Target, a bacterial glyoxalase: MRIGFVRVFVSDFKKSIEFYTRTLGMELDYTDGCYWAQFKSGDDVSLAIESCEPARMEEGSKLVGRFVGVTLLVEDISKTYTQLCDKQVEFTGPPEKQSWGGTLAHFKDPSGNVLTIMESKS

Starting binder, an antibody Fv: VH: EVQLVESGGGLVQPGGSLRLSCAASGFTFKLYNMHWVRQAPGKGLEWVAYIAIGRFFESYADSVKGRFTISADTSKNTAYLQMNSLRAEDTAVYYCARANDLVSVDKIDDLNTGFDYWGQGTLVTVSS VL: DIQMTQSPSSLSASVGDRVTITCRASQSIDDNLAWYQQKPGKAPKLLIYSASYRQSGVPSRFSGSRSGTDFTLTISSLQPEDFATYYCQQREESSWTFGQGTKVEIK

Backbone model:
């Protein structure tokens, strides 16, 4: 058993692909139809976005626009924050140092999902 | 150049089995979705099955569900259609096709374009 | 499954005619529709994707459009090589349904 995908549910598939690639700088890896896209990761785990299928629209709408628990590691969070703000990305606040020592900021994708960037100088 | 070559068609009795192959070349096989489409003599196109290799998913038309199995061997760049419990209405030319998926965000309008390359087909005849 | 209803089933036309073929989806499919051309004894050929974009190598006389769940393939001036059967295909869900086809014949 291993983690293969982390799935983020979106409401505008093409706009979301542009966000995760052009805005966030992720590399598009694979797509299936108009409802699945994977982004290349340095690890075996892929981030994927998924549109709700029509038959599951009512249930699926509850999965869009949530805090998704995805944390993206960046080398310079102040620089990344500024670059993403210049691209009109909505942050819930500026980078903040946490009591345990890490520095985080949270942002929204086009569907209102909340993701996190965390500084990791490697 | 992209090429798809079907093989394995032939004459088979009702209730019999047959395995079709689709040998692919000229592209990175595991990054694409492979489909089978059939056409009964004098009839229209009917989608049969596909395999989304990159997300470990397969889907089938209701008319073949439970009888047909699609698979792929990425080491051989080949997709397969295992056809069991064949019926007279399964008689058709079987095409394999590649779904042209987006490779670059610079061409986002090319997302989900459809079947840009097809094989020449292999005939399956199911008769007594 | 999403059903695709093509009309007409066949039509007769002369070289130079403007030809329109329609497809109706049983539910919303956004722009997720492809058009294919098939000549006798040959595999289908992709003409139009995403409702309105021409595939590479397809002549500019072919165009596609959408109004709600109604999709139209137009051939602005029919040529001898355009006598074929045309199919639409929905690409909104994983059933990939084709329309039943429209045969374009010489009048």
């Amino acid at each position: 058993m291993r983690i293969g995908f982390v799935r983020v549910f979106v409401s505008d598939f093409k706009k979301s692909i542009e966000f995760y690639t052009r805005t966030l700088g992720m590399e598009l890896d694979y797509t299936d139809g108009c409802y699945w896209a994977q982004f290349k990761s340095g690890d075996d785990v892929s981030l994927a976005i998924e549109s709700c299928e029509p038959a599951r629209m009512e249930e699926g709408s509850k999965l869009v626009g949530r805090f998704v628990g995805v944390t993206l590691l960046v080398e310079d969070i102040s620089k990344t924050y500024t670059q993403l703000c210049d691209k009109q990305v909505e942050f819930t606040g500026p980078p903040e140092k946490q009591s345990w020592g890490g520095t985080l900021a949270h942002f929204k994708d086009p569907s209102g999902n909340v993701l996190t960037i965390m500084e990791s100088k490697s | 150049e992209v090429q798809l070559v079907e093989s394995g068609g032939g004459l088979v009795q009702p209730g019999g089995s047959l395995r079709l192959s689709c040998a692919a070349s000229g592209f990175t096989f595991k990054l694409y979705n492979m489909h089978w489409v059939r056409q009964a003599p004098g009839k229209g196109l009917e989608w049969v099955a596909y395999i989304a290799i990159g997300r470990f998913f397969e889907s089938y038309a209701d008319s073949v569900k439970g009888r047909f199995t699609i698979s792929a061997d990425t080491s051989k760049n080949t997709a397969y259609l295992q056809m069991n419990s064949l019926r007279a209405e399964d008689t058709a030319v079987y095409y394999c096709a590649r779904a042209n998926d987006l490779v670059s965000v610079d061409k986002i309008d090319d997302l989900n374009t459809g079947f840009d390359y097809w094989g020449q087909g292999t005939l399956v005849t199911v008769s007594s | 499954d999403i059903q695709m209803t093509q009309s007409p089933s066949s039509l007769s036309a002369s070289v130079g005619d403007r030809v329109t073929i329609t497809c109706r989806a049983s539910q919303s499919i956004d722009d997720n529709l492809a058009w294919y051309q098939q000549k006798p004894g040959k595999a289908p050929k992709l003409l139009i994707y995403s409702a309105s974009y021409r595939q590479s190598g397809v002549p500019s006389r072919f165009s596609g459009s959408r109004s709600g769940t109604d999709f139209t393939l137009t051939i602005s001036s029919l040529q001898p090589e355009d006598f074929a059967t045309y199919y639409c295909q929905q690409r909104e869900e994983s059933s990939w349904t084709f329309g039943q086809g429209t045969k374009v014949e010489i009048k």

The site spans a helical stretch of the target (F13 to R22) and neighbouring strands and loops (chiefly L28 to Q38). At the start, heavy N33, Y50 and R55 gather around target Y30 and D32, while heavy CDR-H3 reaches across to the helix. Residues are numbered sequentially along each chain, not by an antibody convention. Every structure here is a model, and every verdict on binding is a prediction drawn from the modelled interface, not a measurement.

## Variant 1: heavy 55 and 102, light 91

The mutations are heavy R55G, heavy L102V and light R91G. Heavy R55 forms a salt bridge with target D32 and lies against Y30 and W36. Heavy L102 grazes target L28 and T31, and light R91 grazes C34. Introduced into the starting design, the set produces a large predicted loss in binding. No reliable pose emerges, though losing the salt bridge is a plausible cause.

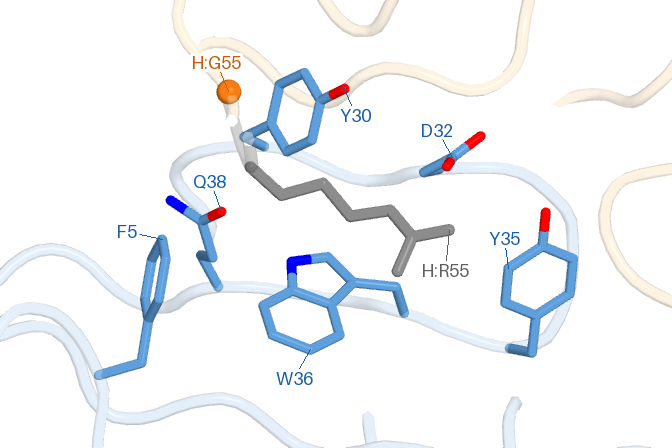
Heavy R55G, laid onto the earlier design's pose near target Y30, D32 and W36, with the old side chain gray, the new one orange and target residues blue. Only one of the repeated predictions is pictured each time, with dashes for its possible hydrogen bonds; the text follows the consensus of the predictions, so the two can differ.

## Variant 2: heavy 55 and 111

Heavy R55F changes the same arginine, and heavy L111H replaces a leucine resting on target I17 and T31. This sequence is predicted to bind much more loosely, again without a dependable pose. Phenylalanine cannot pair with a carboxylate, and histidine is more polar than leucine, so either could be responsible.

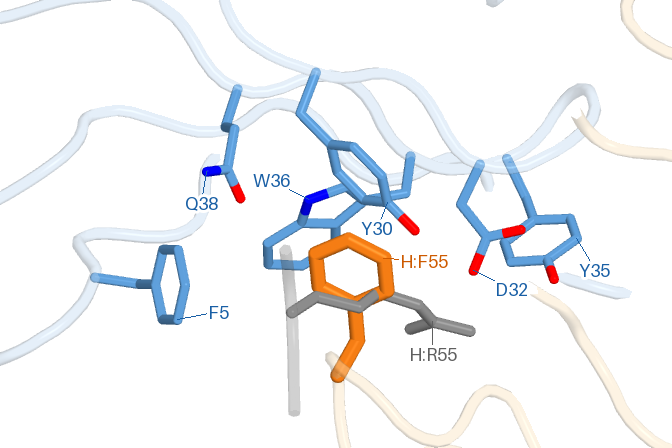
Heavy R55F beside target Y30, D32 and W36.

## Variant 3: heavy 54, light 92

Heavy G54K adds a side chain where glycine skims target F5, Y30 and Q38. Light E92D shortens an acid at the fringe of target C34, Y35 and P54. The pair is a predicted improvement and becomes the working design.

Heavy K54 bridges to target D29 and lies along Y30, while light D92 sits near the like charge of target E53. The lysine seems the likelier contributor, with a hydrocarbon stem for the ring and a charged tip for the acid. Nearby, heavy L102 gains a backbone hydrogen bond to target T31 as heavy N33 loses its bond to that residue.

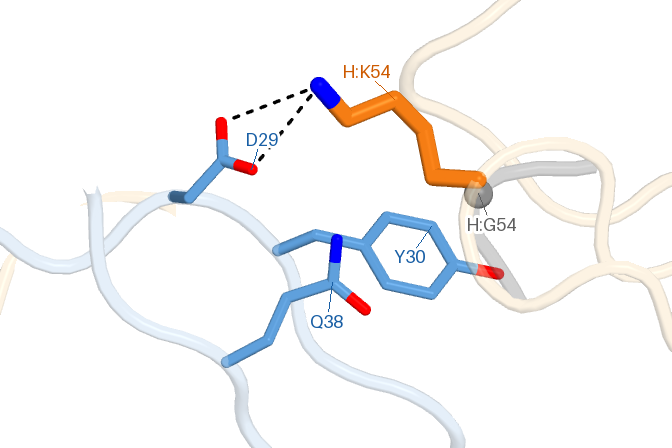
Heavy G54K with target D29, Y30 and Q38.

## Variant 4: heavy 99, light 93

Heavy A99Q replaces an alanine with no steady target contact, and light E93D an acid that only brushes target Y35 and R56. Under these mutations the interface is expected to become stronger, and both join the working design.

Heavy Q99 hydrogen-bonds to target D32. Light D93 forms a salt bridge with target R56 and meets Y35 through packing and a backbone hydrogen bond. Light N32 also bonds to Y35, and light R91 settles against target D32. Better polar pairing on both chains probably outweighs some packing lost by heavy Y50 and R55.

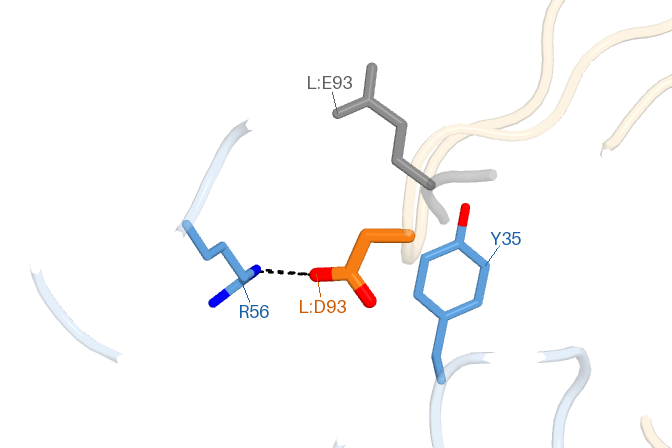
Light E93D with target Y35 and R56.

## Variant 5: heavy 112, light 93

Heavy N112T alters a residue at the edge of target G33, and light D93Y replaces the acid paired with target R56. Predicted binding strength seems about level with the working design, which stays unchanged. Heavy T112 remains marginal. Light Y93 keeps the backbone bond to target Y35 and leans on Y35 and E53, which may offset the missing salt bridge.

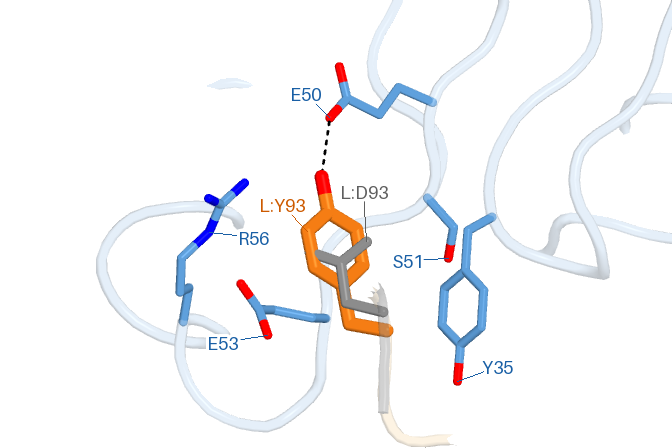
Light D93Y among target Y35, E53 and R56.

## Variant 6: light 32 and 91

Light N32G removes a side chain that hydrogen-bonds to target Y35. Light R91K changes an arginine that now forms a salt bridge with target D32 and also holds Y35. Interaction with the target is predicted to be strongly disfavoured.

Light G32 makes no lasting contact, and light K91 retains only packing on target Y35. Positive charge alone does not preserve the bridge, perhaps because lysine lacks the reach and broad hydrogen-bonding head of arginine.

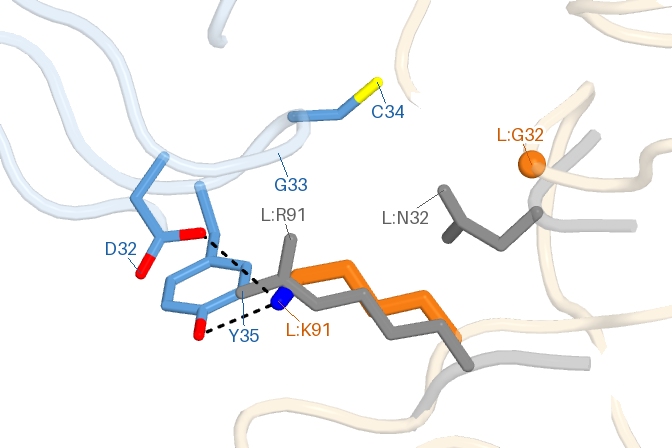
Light R91K and N32G near target D32 and Y35.

## Variant 7: heavy 33, 55 and 102

Heavy N33V replaces a hydrogen-bond partner of target Y30 and D32, heavy R55S the arginine serving those same residues, and heavy L102Y a leucine on target L28 and T31. Together they produce a large loss in computed binding, and the model finds no convincing pose. Stripping polar partners from D32 is a reasonable explanation, although the bulky tyrosine may also matter.

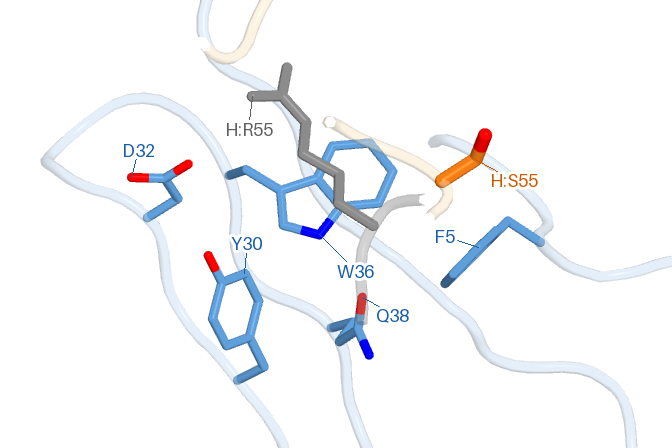
Heavy R55S near target Y30, D32 and W36.

## Variant 8: heavy 52 and 111

Heavy A52E replaces a small residue just touching target Y30 and D32. Heavy L111I reshapes a leucine now lying on target F13, K14 and C34. The sequence is predicted to bind more loosely and is set aside.

Heavy I111 keeps similar packing, trading target C34 for G33. Heavy E52 bonds to target Y30 but puts negative charge beside D32, which loses its hydrogen bond from heavy Y50 and its bridge from heavy R55. Repulsion probably unsettles this network.

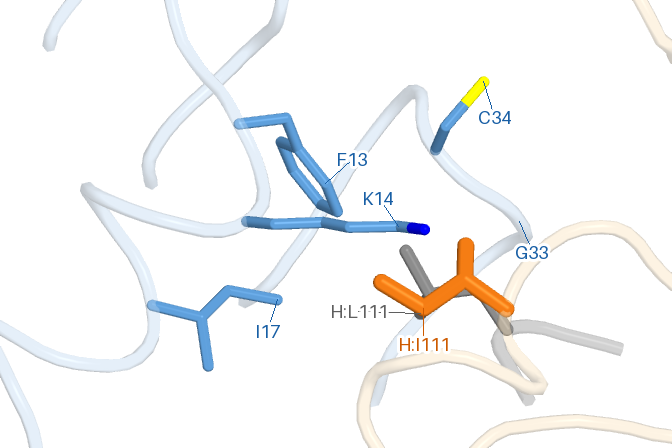
Heavy L111I among target F13, K14, G33 and C34.

## Variant 9: heavy 101 and 102, light 93

Heavy D101N neutralises an acid that grazes target T31, heavy L102V shortens the leucine on target L28 and T31, and light D93Y again replaces the partner of target R56. The combination is an improvement for predicted binding, and all three mutations enter the working design.

Heavy N101 hydrogen-bonds to the backbone of target D29 and T31 and rests on Y30. Heavy V102 makes a backbone bond to T31, and light Y93 packs as in variant 5. That variant was roughly neutral, so the heavy changes may matter more here. An amide can donate hydrogen bonds to an exposed strand, which a carboxylate cannot.

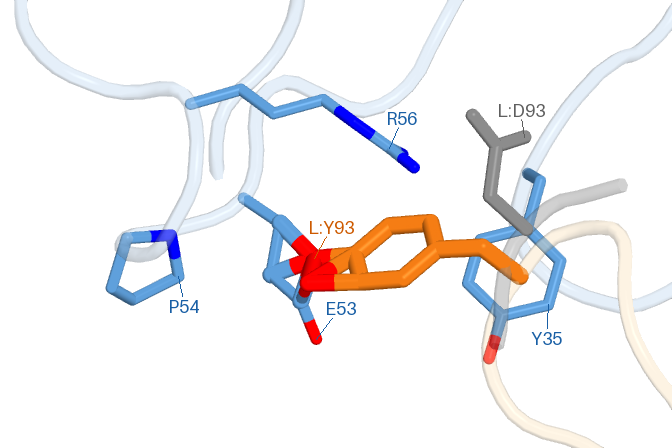
Light D93Y with target Y35, E53 and R56.

## Variant 10: heavy 54 and 101

Heavy K54F replaces the lysine bridging to target D29, and heavy N101Q lengthens the amide bonded to the backbone of D29 and T31. The modelled interface becomes neither clearly stronger nor weaker, and the working design stands. Heavy F54 lies on target Y30 and Q38, while heavy Q101 bonds to the backbone and side chain of T31. These contacts may compensate for those lost at D29.

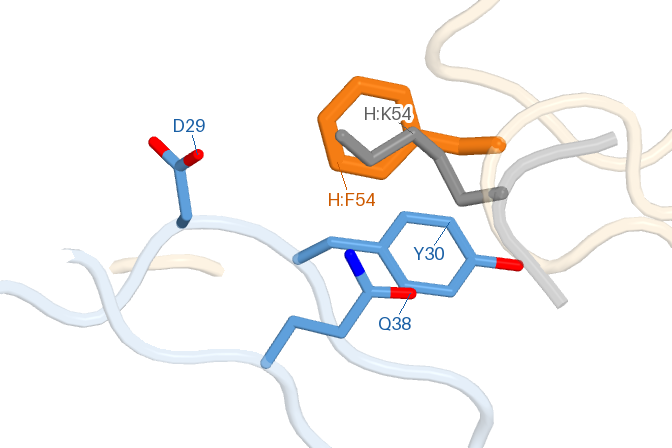
Heavy K54F with target D29, Y30 and Q38.

## Variant 11: heavy 104, light 32 and 91

Heavy S104D changes a serine with no steady contact. Light N32L and R91Q replace partners of target Y35, the arginine also bridging to target D32. Predicted binding strength seems far lower than for the working design.

Heavy D104 finds no partner, light L32 moves onto target C34, and light Q91 only skims Y35. As in variant 6, the light chain loses its polar hold on D32 and Y35, a likely cause.

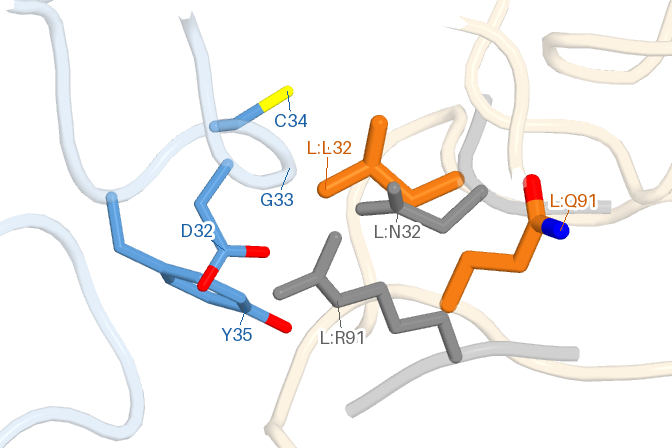
Light R91Q and N32L near target D32, C34 and Y35.

## Variant 12: heavy 103 and 104, light 32

Heavy V103N replaces a valine on target L28 and D29, heavy S104T alters the idle serine, and light N32S shortens the partner of target Y35. Interaction is expected to be essentially unaffected, and the mutations are not retained.

Heavy N103 and T104 make only glancing contacts, and light S32 no steady one. The bond from light N32 thus appears dispensable, which points toward light R91 as the more important loss in variants 6 and 11.

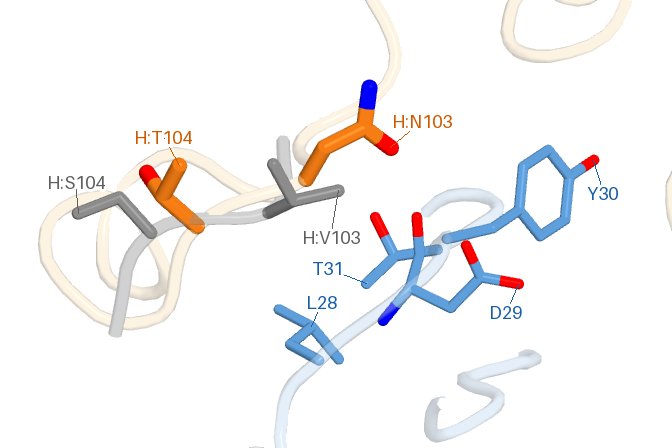
Heavy V103N and S104T along target L28 to T31.

## Variant 13: heavy 101 and 104

Heavy N101Q again lengthens the amide on target D29 and T31, now with heavy S104L at the serine that makes no contact. They produce no clear net change in predicted binding and are not kept. Heavy Q101 again concentrates its bonds on T31, and heavy L104 stays off the target. Either amide seems to suit this strand.

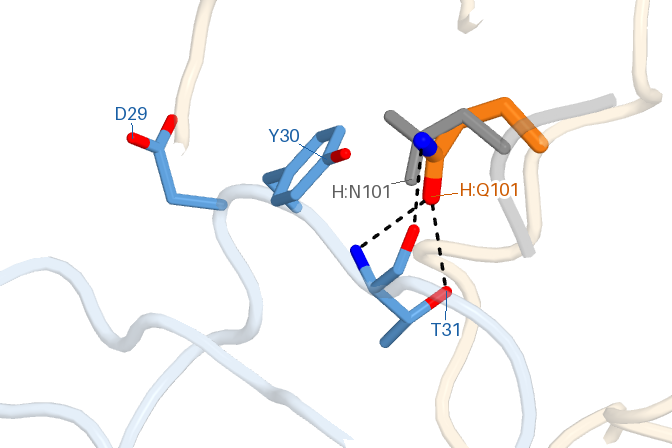
Heavy N101Q with target D29, Y30 and T31.

## Variant 14: heavy 52 and 112, light 91

Heavy A52D places an acid where alanine skims target Y30 and D32. Heavy N112Y replaces an amide now bonded to the backbone of target C34, and light R91M an arginine paired with D32. This sequence is predicted to bind far more loosely, with no trustworthy pose. Adding negative charge near D32 while removing positive charge could explain it, but the tyrosine cannot be excluded.

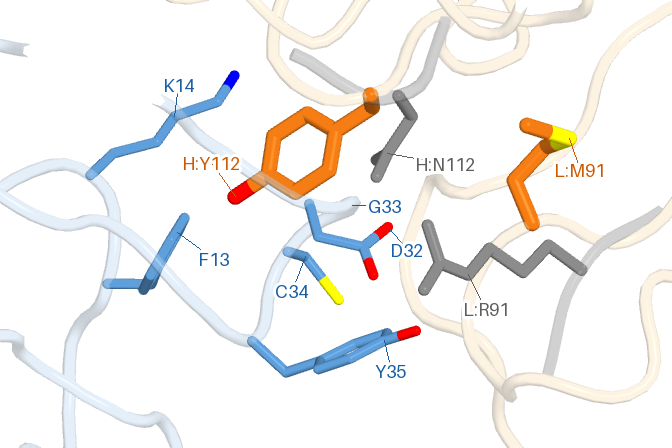
Heavy N112Y and light R91M near target D32, C34 and Y35.

## Variant 15: heavy 55, light 93

Heavy R55Y replaces the arginine on target Y30, D32 and W36, and light Y93E the tyrosine on target Y35 and E53. The pair is a major setback for predicted binding.

Heavy Y55 packs against target F5, Y30 and W36 and even hydrogen-bonds to D32, but the salt bridge is gone, as is the bond from heavy Y50. Light E93 keeps its hold on target Y35 and loses E53. Aromatic packing appears a poor substitute for charge at heavy 55, though the glutamate may share the cost.

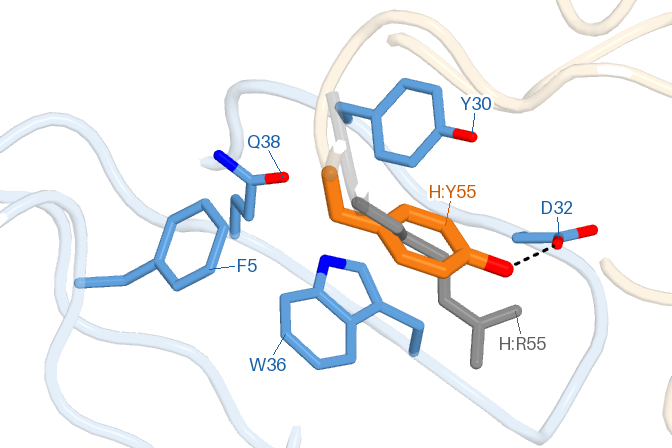
Heavy R55Y among target F5, Y30, D32 and W36.

## Variant 16: heavy 55, 101 and 111

Heavy R55G removes the arginine paired with target D32, heavy N101H replaces the amide on target D29 and T31, and heavy L111I changes the leucine on target F13, T31 and C34. The interface is predicted to become much weaker. Heavy I111 still packs, but heavy G55 and H101 hardly reach the target. Losing the salt bridge and strand bonds together is the probable reason.

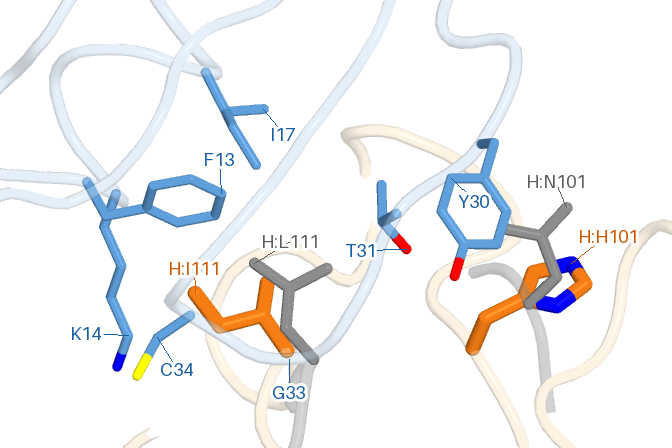
Heavy L111I and N101H near target F13, Y30, T31 and C34.

## Variant 17: heavy 111, light 91

Heavy L111Y enlarges the leucine on target F13, T31 and C34, and light R91Y replaces the arginine on target D32 and Y35. Computed binding strength seems far below that of the working design. Heavy Y111 lies on target G33 and C34, away from F13, and light Y91 has no steady contact. Both rings may fit poorly, and D32 again loses a charged partner.

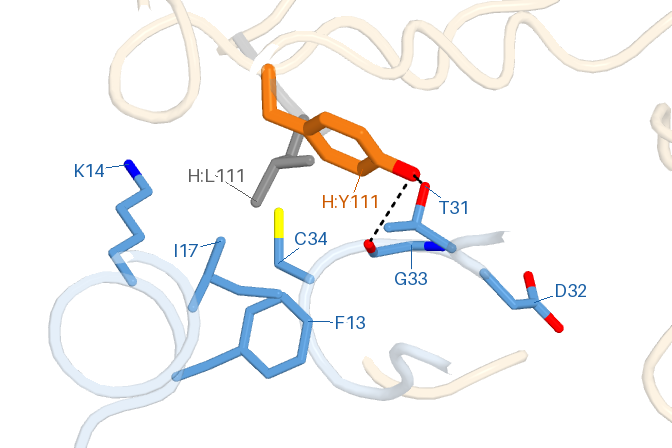
Heavy L111Y among target F13, T31, G33 and C34.

## What the target asks of a binder

The best design is variant 9, carrying heavy G54K, A99Q, D101N and L102V with light E92D and E93Y. It has a confidently modelled interface and is predicted to bind far better than the start.

Final sequence: VH: EVQLVESGGGLVQPGGSLRLSCAASGFTFKLYNMHWVRQAPGKGLEWVAYIAIKRFFESYADSVKGRFTISADTSKNTAYLQMNSLRAEDTAVYYCARQNNVVSVDKIDDLNTGFDYWGQGTLVTVSS VL: DIQMTQSPSSLSASVGDRVTITCRASQSIDDNLAWYQQKPGKAPKLLIYSASYRQSGVPSRFSGSRSGTDFTLTISSLQPEDFATYYCQQRDYSSWTFGQGTKVEIK

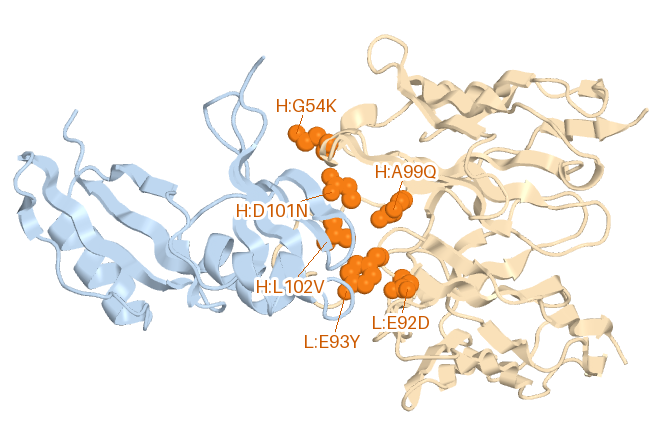
The final complex, with the target pale blue, the binder pale orange and side chains that differ from the start as orange spheres.

The predictions favour surrounding target D32 with arginines at heavy 55 and light 91, supported by hydrogen bonds from heavy N33, Y50 and Q99. Every variant that replaces either arginine fares far worse in the models, although each also carries other mutations.

Along target D29 to T31, they favour a neutral amide at heavy 101, backbone bonding from heavy 102, and lysine or perhaps phenylalanine at heavy 54 to cover Y30. Light 93 holds target Y35 partly through its backbone and accepts aspartate or tyrosine. Aliphatic heavy V105, I108 and L111 cover the helix, with heavy D106 and light D31 pairing with target R22 and K14. Leucine remains the safest choice at heavy 111, though no substitution there is tested alone.

Heavy 103, heavy 104 and light 32 appear more forgiving. The changes to avoid, on these predictions, are an acid at heavy 52 and any replacement of the arginines beside target D32, even by lysine at light 91.